A glutamate flanked by hydrophobic residues stands out from a helix of the target, ankyrin repeat and SOCS box protein 12-like isoform X3 from Adelges cooleyi. The binder is a nanobody modelled against the largely helical surface around it. Every structure here is computed rather than measured, so read each effect on binding as a prediction.

The target sequence, which may be a single domain: MLCNYAEQLEDSICGMSSEVEEICAAASSNGHLECLKYLHENGCPWNETTTLNAVSYGHLECLRYAIQNGCPYDTEKVEIALFEMYAEKK

The starting nanobody: EVQLVESGGGLVQAGDSLRLSCTASGRIFSIDLLAWFRQAPGKEREFVSVISNSGSRTDYADSVRGRFSISADSAKNTVYLQMNSLKPEDTAVYYCAVIGILLTIGDGENDDYVHWGQGTQVTVSS

Predicted structure:
């Protein structure tokens, strides 16, 4: 599997970009758990967008990993998204 | 590890009311959902109702909407299902569930982050 997030991380760190948090958020929105782990372990910062993307796109494994490892999240938004996912599916 | 104990099931007649309780022991997180499912003989388990842990959002299967009401008492770690105007087709084993991505998955191969109670039988005679 090709993980081009690593290239994005290296480019963002070298450029000191304020958009580096978008890399973790992108991995999360695409359900790429192993890439998300790699990014976090290698210093990619994350924020509430990472957790919101995971739950909004239905990638519960990414959501669990992020929350368990200290990623911030908006409890109300995550609760609503989980509620909509399970209530609608069931 | 969370454990769920349902109670309140029984044999009733059509038109009666019955209230089920489900008490959780162990850790429940603020983003967890609390739900009731049921399984009639020869059928697959089906959704009945869900409530957010805060109690602010609820939803119901169409077959029970208007007759059943879900509520929670967070001080007692208890979720309730008030079942009014019961019909013979409501006959089933009712299961409490906690849906939580942070829960420790118990024995078995449940990868959908749902922890199930043991179930309580509700039988509605015509």
């Amino acid at each position: 599997m090709l993980c081009n997030y690593a290239e994005q991380l290296e480019d963002s760190i070298c450029g000191m970009s304020s958009e580096v948090e978008e890399i973790c958020a992108a991995a999360s929105s695409n359900g790429h758990l192993e890439c998300l782990k790699y990014l976090h372990e290698n210093g990619c910062p994350w924020n509430e967008t990472t957790t919101l993307n995971a739950v909004s796109y239905g990638h519960l494994e990414c959501l669990r990993y992020a929350i368990q490892n200290g990623c911030p999240y908006d409890t109300e938004k995550v609760e609503i998204a989980l509620f909509e996912m399970y209530a609608e599916k069931k | 590890e969370v454990q769920l104990v349902e109670s309140g099931g029984g044999l009733v007649q059509a038109g009666d009311s019955l209230r089920l309780s489900c008490t959780a022991s162990g850790r429940i997180f603020s983003i967890d959902l609390l739900a009731w499912f049921r399984q009639a003989p020869g059928k697959e388990r089906e959704f009945v109702s869900v409530i957010s842990n805060s109690g602010s959002r609820t939803d119901y299967a169409d077959s029970v909407r208007g007759r059943f009401s879900i509520s929670a008492d967070s001080a007692k770690n208890t979720v309730y299902l008030q079942m009014n105007s019961l019909k013979p087709e409501d006959t089933a084993v009712y299961y409490c569930a906690v849906i939580g991505i942070l829960l420790t998955i118990g024995d078995g191969e449940n990868d959908d982050y749902v922890h199930w109670g043991q179930g309580t039988q509700v039988t509605v005679s015509s």

Numbering runs sequentially along each chain, with no antibody scheme. Every change is made in the binder, and each candidate is built on and compared with the current lead, initially the starting nanobody.

What does Ile31Phe/Ser52Arg do? In CDR1, Ile31 rests against target Thr75, Val78 and Leu82, while Ser52 in CDR2 hydrogen-bonds to that glutamate, Glu79.

Prediction: This candidate is expected to be a far weaker binder. No reliable binding arrangement emerges. Arginine complements glutamate in charge, but it may be too long for the space serine occupies.

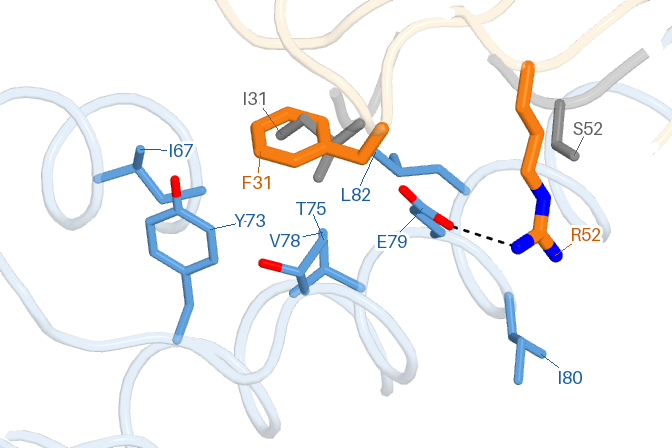
Ile31Phe/Ser52Arg near target Val78, Glu79 and Leu82, with old side chains gray, new ones orange and target residues blue. The close-ups each come from a single predicted structure, whose polar contacts are dashed; the description keeps to bonds found in a majority of the models.

How about Ser30Tyr/Asp112Ile? Ser30 grazes target Thr75 and Glu79, and Asp112 in CDR3 has a backbone hydrogen bond with target Tyr86.

Prediction: A much weaker binder is expected, and its placement is uncertain. A backbone bond needs no particular side chain, so altered loop shape or crowding by the tyrosine could be responsible.

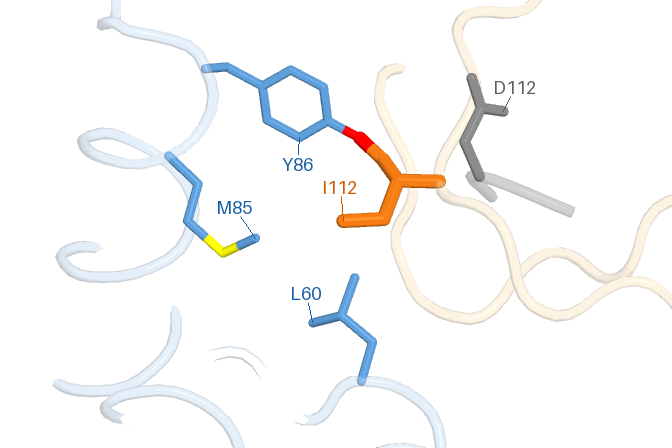
Asp112Ile near target Leu60, Met85 and Tyr86.

What follows from Ile31Phe/Ile101Asn? Ile31 lies on the target patch around Val78, and Ile101 in CDR3 meets target Leu60 and Leu63.

Prediction: Binding is expected to stay about the same. Phe31 additionally reaches target Ile67, Tyr73 and Glu79, while Asn101 holds no lasting contact. A gain may be cancelling a loss, and neither change is kept.

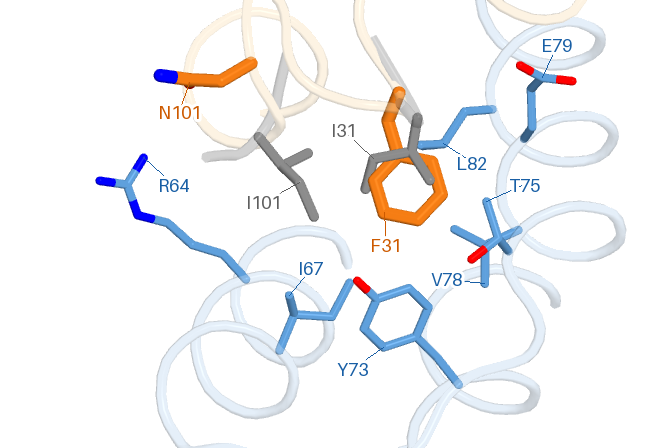
Ile31Phe/Ile101Asn among target Arg64, Ile67, Tyr73 and Val78.

Ser52 bonds to target Glu79, and nearby binder Ser56 only brushes it. What happens with Ser52Pro/Ser56Glu?

Prediction: The result is expected to be a weaker binder, with no dependable model of the complex. Proline removes the hydroxyl and glutamate brings like charge toward Glu79, so either could hurt.

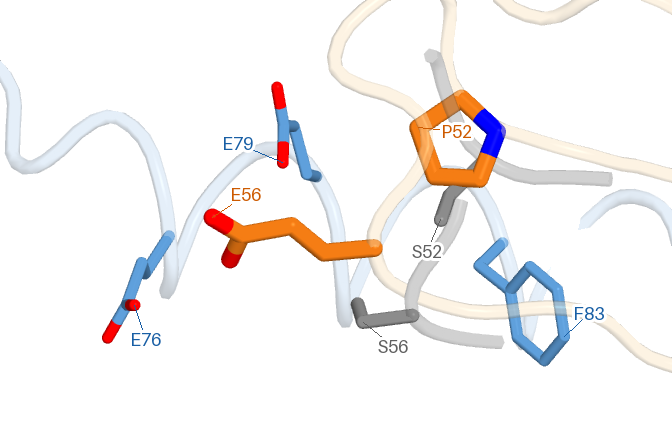
Ser52Pro/Ser56Glu beside target Glu76, Glu79 and Phe83.

How does Ser52Gly/Asn53Val compare? Both original residues face target Glu79, Ser52 with its hydrogen bond and Asn53 with a glancing touch.

Prediction: Expect a comparable binder, which leaves the current lead in place. Gly52 and Val53 only skim Glu79. The serine's bond seems dispensable here, suggesting that small size matters more at position 52.

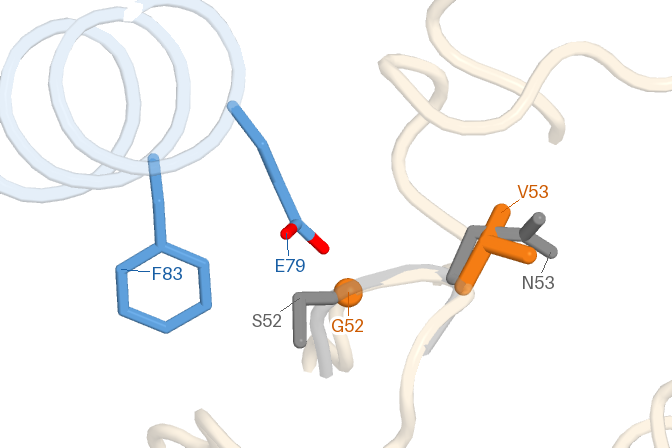
Ser52Gly/Asn53Val beside target Glu79 and Phe83.

What comes of Ile51Tyr/Ser56Arg? These CDR2 residues make only faint contact, Ile51 with target Phe83 and Ser56 with target Glu79.

Prediction: This pair is expected to give a weaker binder. It cannot be placed with confidence, so contacts offer no explanation, though both changes add bulk that the loop may not accommodate.

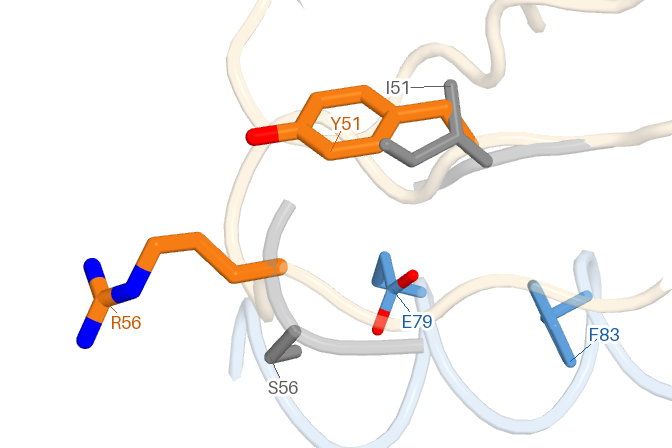
Ile51Tyr/Ser56Arg near target Glu79 and Phe83.

Binder Leu33 nestles against target Leu82, Phe83 and Tyr86, and binder Arg57 lies along target Ile80 and Phe83. What does Leu33Thr/Arg57Lys bring?

Prediction: A weaker binder is expected, without a settled position on the target. Threonine is shorter and more polar than leucine and probably covers this hydrophobic patch poorly, although the lysine may contribute.

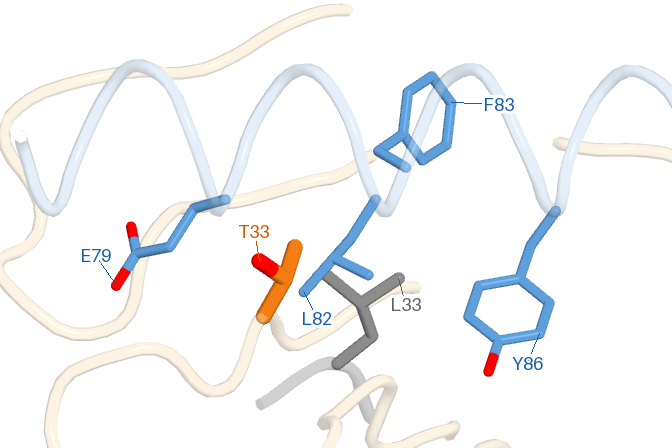
Leu33Thr facing target Leu82, Phe83 and Tyr86.

What about Ile51Val/Ser56Arg, again replacing the residues that lightly touch target Phe83 and Glu79?

Prediction: This candidate is expected to be a stronger binder and becomes the current lead. Val51 still grazes Phe83, Arg56 brushes target Glu76, and binder Arg57 gains a salt bridge to Glu79. Extra positive charge plausibly suits this acidic stretch. Only position 51 distinguishes it from Ile51Tyr/Ser56Arg, so valine is favored over tyrosine there, perhaps because it fits the nanobody's own fold.

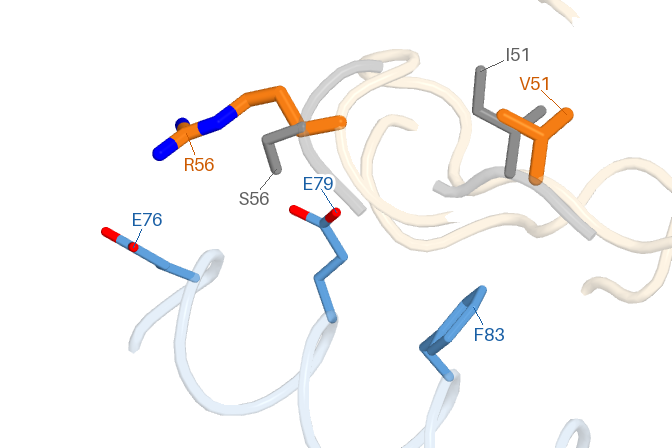
Ile51Val/Ser56Arg near target Glu76, Glu79 and Phe83.

How does Thr58Asp/Ile99Ser fare? Thr58 hardly reaches target Phe83, whereas Ile99 in CDR3 presses on target Tyr86.

Prediction: It is expected to be a weaker binder. Ser99 scarcely meets Tyr86, and binder Arg57 loses its salt bridge. Those losses apparently outweigh new contacts elsewhere with target Tyr73 and Gln68.

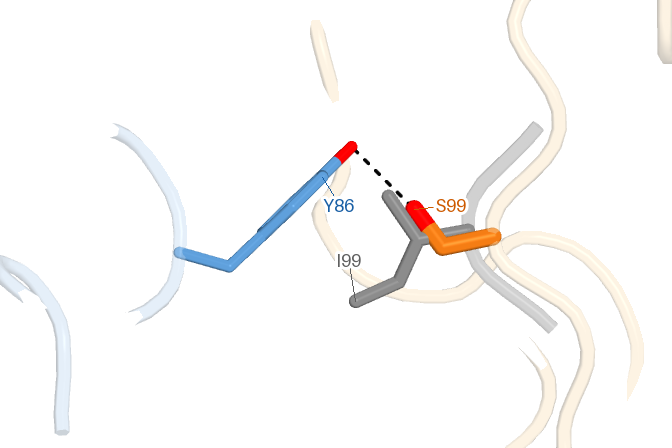
Ile99Ser beside target Tyr86.

Binder Phe29 has no consistent target contact, while Ile101 touches target Leu60 and Leu63 and has a backbone hydrogen bond with Arg64. What does Phe29Leu/Ile101Val do?

Prediction: A stronger binder is expected, and both changes carry forward. Leu29 just reaches target Ile67 and Tyr73, and Val101 sits against Leu63 and Arg64. Binder Ile31 and Leu102 pick up target Tyr73 and Gln68, respectively. Smaller hydrophobic side chains may let both loops settle closer.

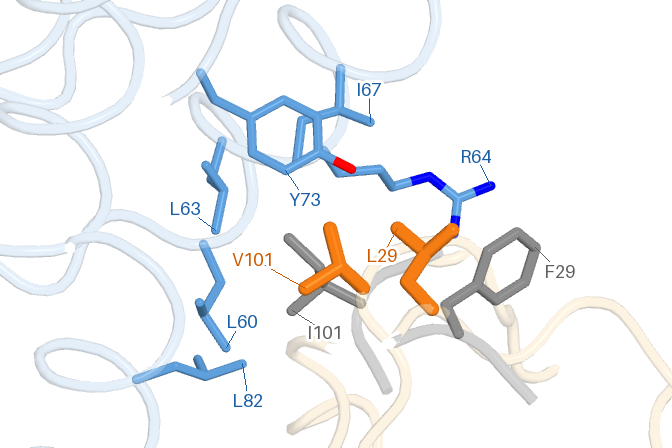
Phe29Leu/Ile101Val with target Leu63, Arg64, Ile67 and Tyr73.

What is the effect of Ser54Asn/Arg57Tyr? Ser54 hydrogen-bonds to target Glu79, and Arg57 leans on target Ile80 and Phe83.

Prediction: The candidate is expected to be a far weaker binder and finds no convincing fit. Asparagine may disturb the bond to Glu79, or a rigid ring may not fit where arginine could bend.

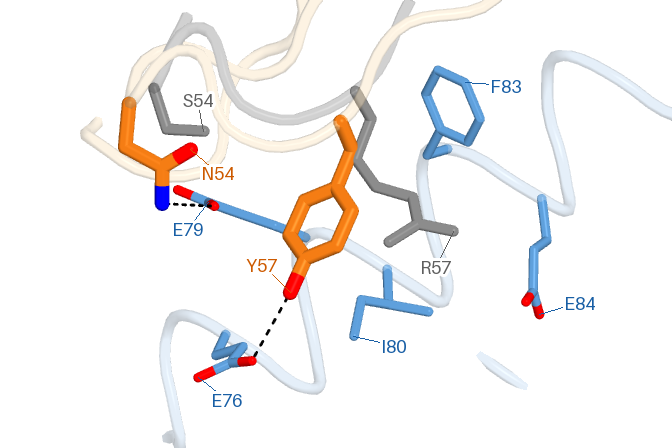
Ser54Asn/Arg57Tyr near target Glu79, Ile80 and Phe83.

Where does Ile31Tyr/Ser52Arg lead? Ile31 now contacts target Tyr73, Thr75, Val78 and Glu79, and Ser52 retains its bond to Glu79.

Prediction: Expect a much weaker binder, with no trustworthy pose. Both candidates carrying Arg52 fare badly, which points to crowding there, though that change is never tested alone.

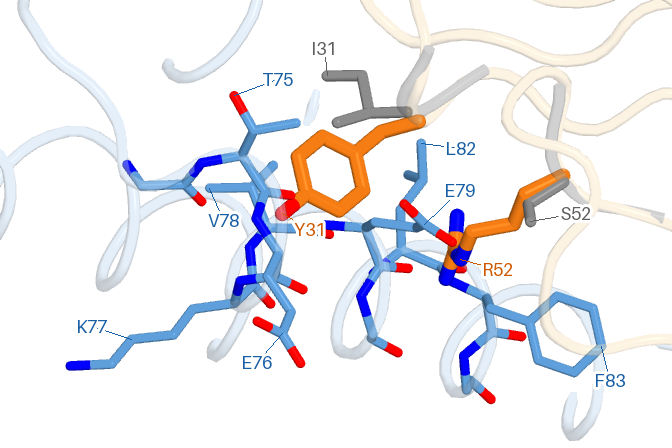
Ile31Tyr/Ser52Arg laid onto the earlier design's pose, near target Thr75, Val78 and Glu79.

What happens with Leu29Glu/Ser30Gly? Leu29 lightly touches target Ile67 and Tyr73, and Ser30 skims target Thr75 and Glu79.

Prediction: This is expected to be a far weaker binder. Glu29 makes no stable contact and binder Ile31 loses Glu79, although binder Arg56 gains a salt bridge to target Glu76. These shifts hardly explain so large a drop; charge and added flexibility may unsettle CDR1.

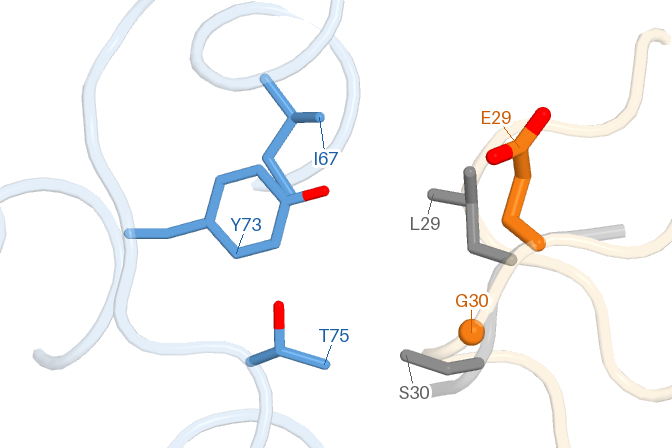
Leu29Glu/Ser30Gly near target Ile67, Tyr73 and Thr75.

How does Ile31Phe/Thr104Pro turn out? Ile31 occupies the target patch spanning Tyr73 to Glu79, and Thr104 in CDR3 grazes target Arg64.

Prediction: The pair is expected to make a stronger binder, and both changes join the current lead. Phe31 trades target Thr75 for Ile67. Pro104 still only grazes Arg64, but binder Val101 gains a backbone hydrogen bond with that arginine and binder Ile105 closes against it. The ring may fill the patch while proline steadies CDR3; their shares cannot be separated.

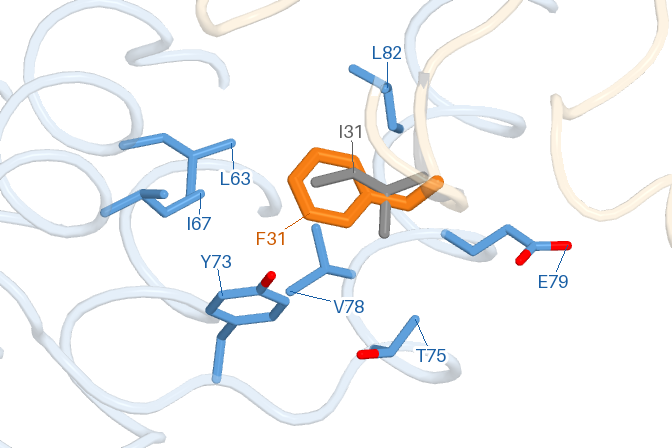
Ile31Phe among target Ile67, Tyr73, Val78 and Glu79.

Binder Phe31 now meets target Ile67, Tyr73, Val78 and Glu79, and binder Arg56 forms a salt bridge with Glu79. What follows from Phe31Leu/Arg56Lys?

Prediction: A much weaker binder is expected. Leu31 picks up target Leu82 but loses Ile67 and Tyr73, and Lys56 has no steady partner. Preserving hydrophobicity and charge seems insufficient without the same reach and shape.

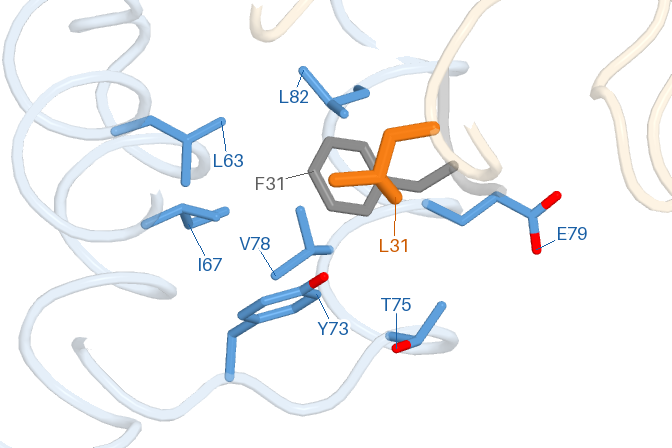
Phe31Leu among target Ile67, Tyr73, Val78 and Leu82.

What does Val50Leu/Arg57Ile do? Both original residues rest on target Phe83, and Arg57 also lies against target Glu79 and Ile80.

Prediction: Expected binding is essentially unchanged, so the current lead stays. Leu50 and Ile57 keep the same partners, suggesting that position 57 serves largely through nonpolar contact and can do without its charge in this setting.

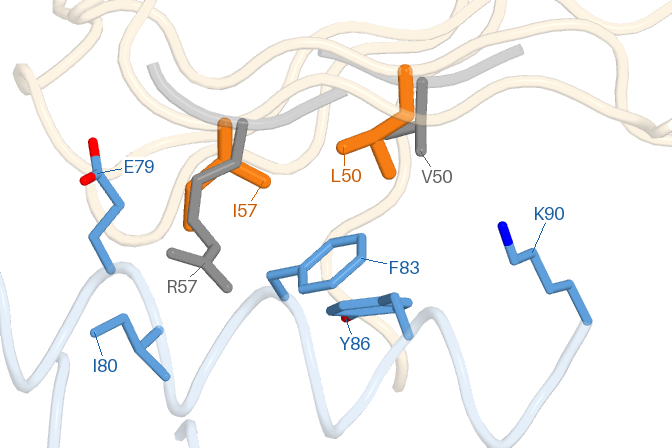
Val50Leu/Arg57Ile beside target Glu79, Ile80 and Phe83.

How about Phe31Trp/Leu33Ile? Phe31 spans target Ile67, Tyr73, Val78 and Glu79, while Leu33 covers target Leu82, Phe83 and Tyr86.

Prediction: This candidate is expected to be a weaker binder. Trp31 adds target Thr75 and Leu82 and Ile33 keeps leucine's partners, but binder Ile105 leaves target Arg64. Wider contact need not mean better fit: the larger ring or the shifted branching may strain the interface.

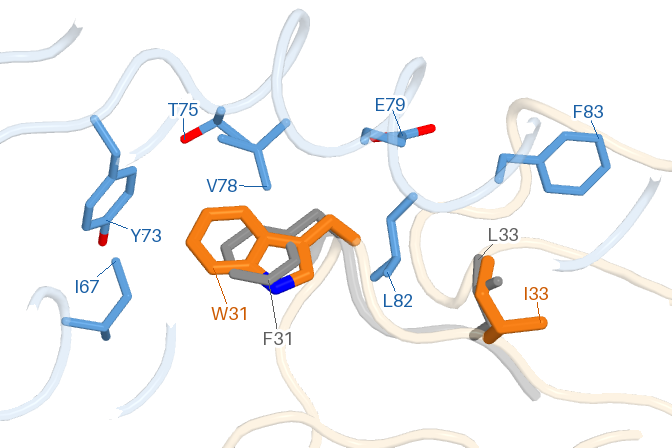
Phe31Trp/Leu33Ile near target Tyr73, Val78, Leu82 and Phe83.

What comes of Leu33Pro/Thr58Ile? Leu33 sits on target Leu82, Phe83 and Tyr86, with Thr58 at the fringe of Phe83.

Prediction: The expectation is a weaker binder. Pro33 keeps those neighbours and adds a backbone hydrogen bond with Tyr86, while Ile58 stays peripheral. However, binder Ser52 loses its bond to target Glu79, and binder Leu102 leaves target Ile67. Proline may shift how the loops sit.

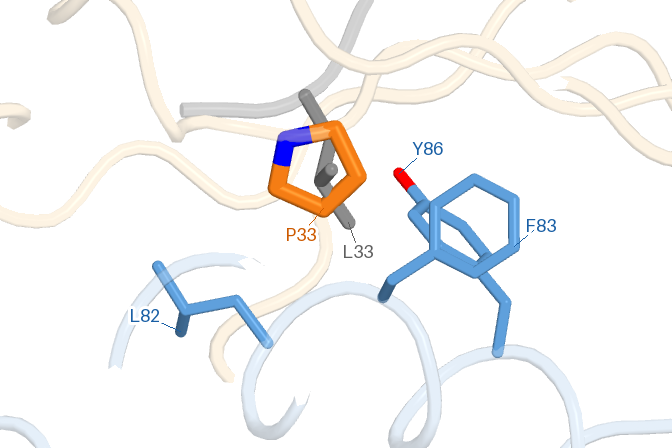
Leu33Pro facing target Leu82, Phe83 and Tyr86.

How does Ser30Ala/Leu102Asp compare? Ser30 brushes target Thr75 and Glu79, and Leu102 lies against target Ile67 and Gln68.

Prediction: It is expected to be a similar binder and is not carried forward. Ala30 keeps the light contacts, Asp102 hydrogen-bonds to Gln68, and binder Asp112 regains its backbone bond with target Tyr86. Polar bonds may offset the lost hydrophobic contact.

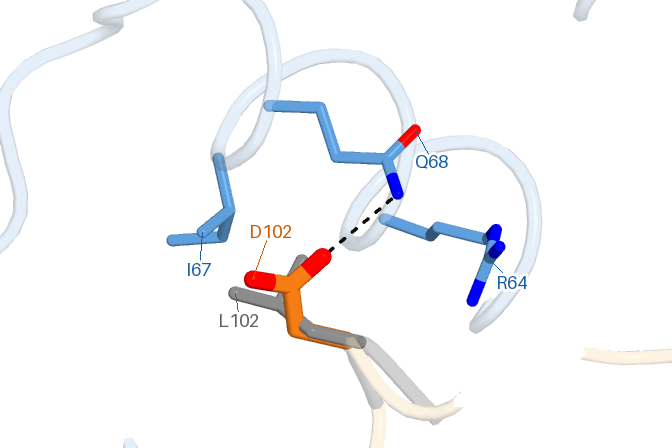
Leu102Asp near target Arg64, Ile67 and Gln68.

The best design overall carries Phe29Leu/Ile31Phe/Ile51Val/Ser56Arg/Ile101Val/Thr104Pro. It is expected to be a far stronger binder than the start, and its interface is modelled with confidence.

Its sequence: EVQLVESGGGLVQAGDSLRLSCTASGRILSFDLLAWFRQAPGKEREFVSVVSNSGRRTDYADSVRGRFSISADSAKNTVYLQMNSLKPEDTAVYYCAVIGVLLPIGDGENDDYVHWGQGTQVTVSS

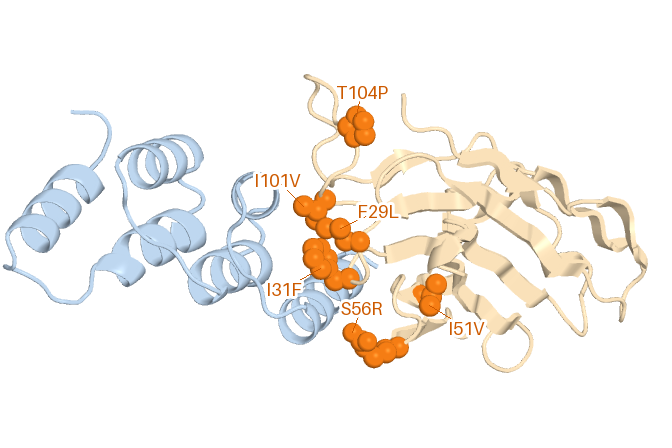
The whole final complex, with the target pale blue, the binder pale orange and side chains that differ from the start as orange spheres.

Against this target, the predictions favor hydrophobic coverage with a polar cluster around target Glu79. On the binder, that means phenylalanine at 31 to reach target Ile67, Tyr73 and Val78, leucine at 33 over target Leu82, Phe83 and Tyr86, and aliphatic side chains at 50 and 99 against those two rings. Glu79 is met by the binder's small Ser52 and Ser54 and by Arg56, while position 57 can cover target Ile80 and Phe83 with arginine or isoleucine. In CDR3, Val101, Leu103, Ile105 and Tyr113 gather around target Arg64, and position 102 tolerates either leucine or aspartate. Binder Leu29, Val51 and Pro104 touch little and may instead shape the loops.

The predictions disfavor bulky residues at binder positions 51 and 52, proline at 33 or 52, small polar replacements at 33 or 99, added negative charge at 29, 56 or 58, and leucine or tryptophan in place of Phe31. Because the changes come in pairs, most of these preferences remain inferences about the individual positions.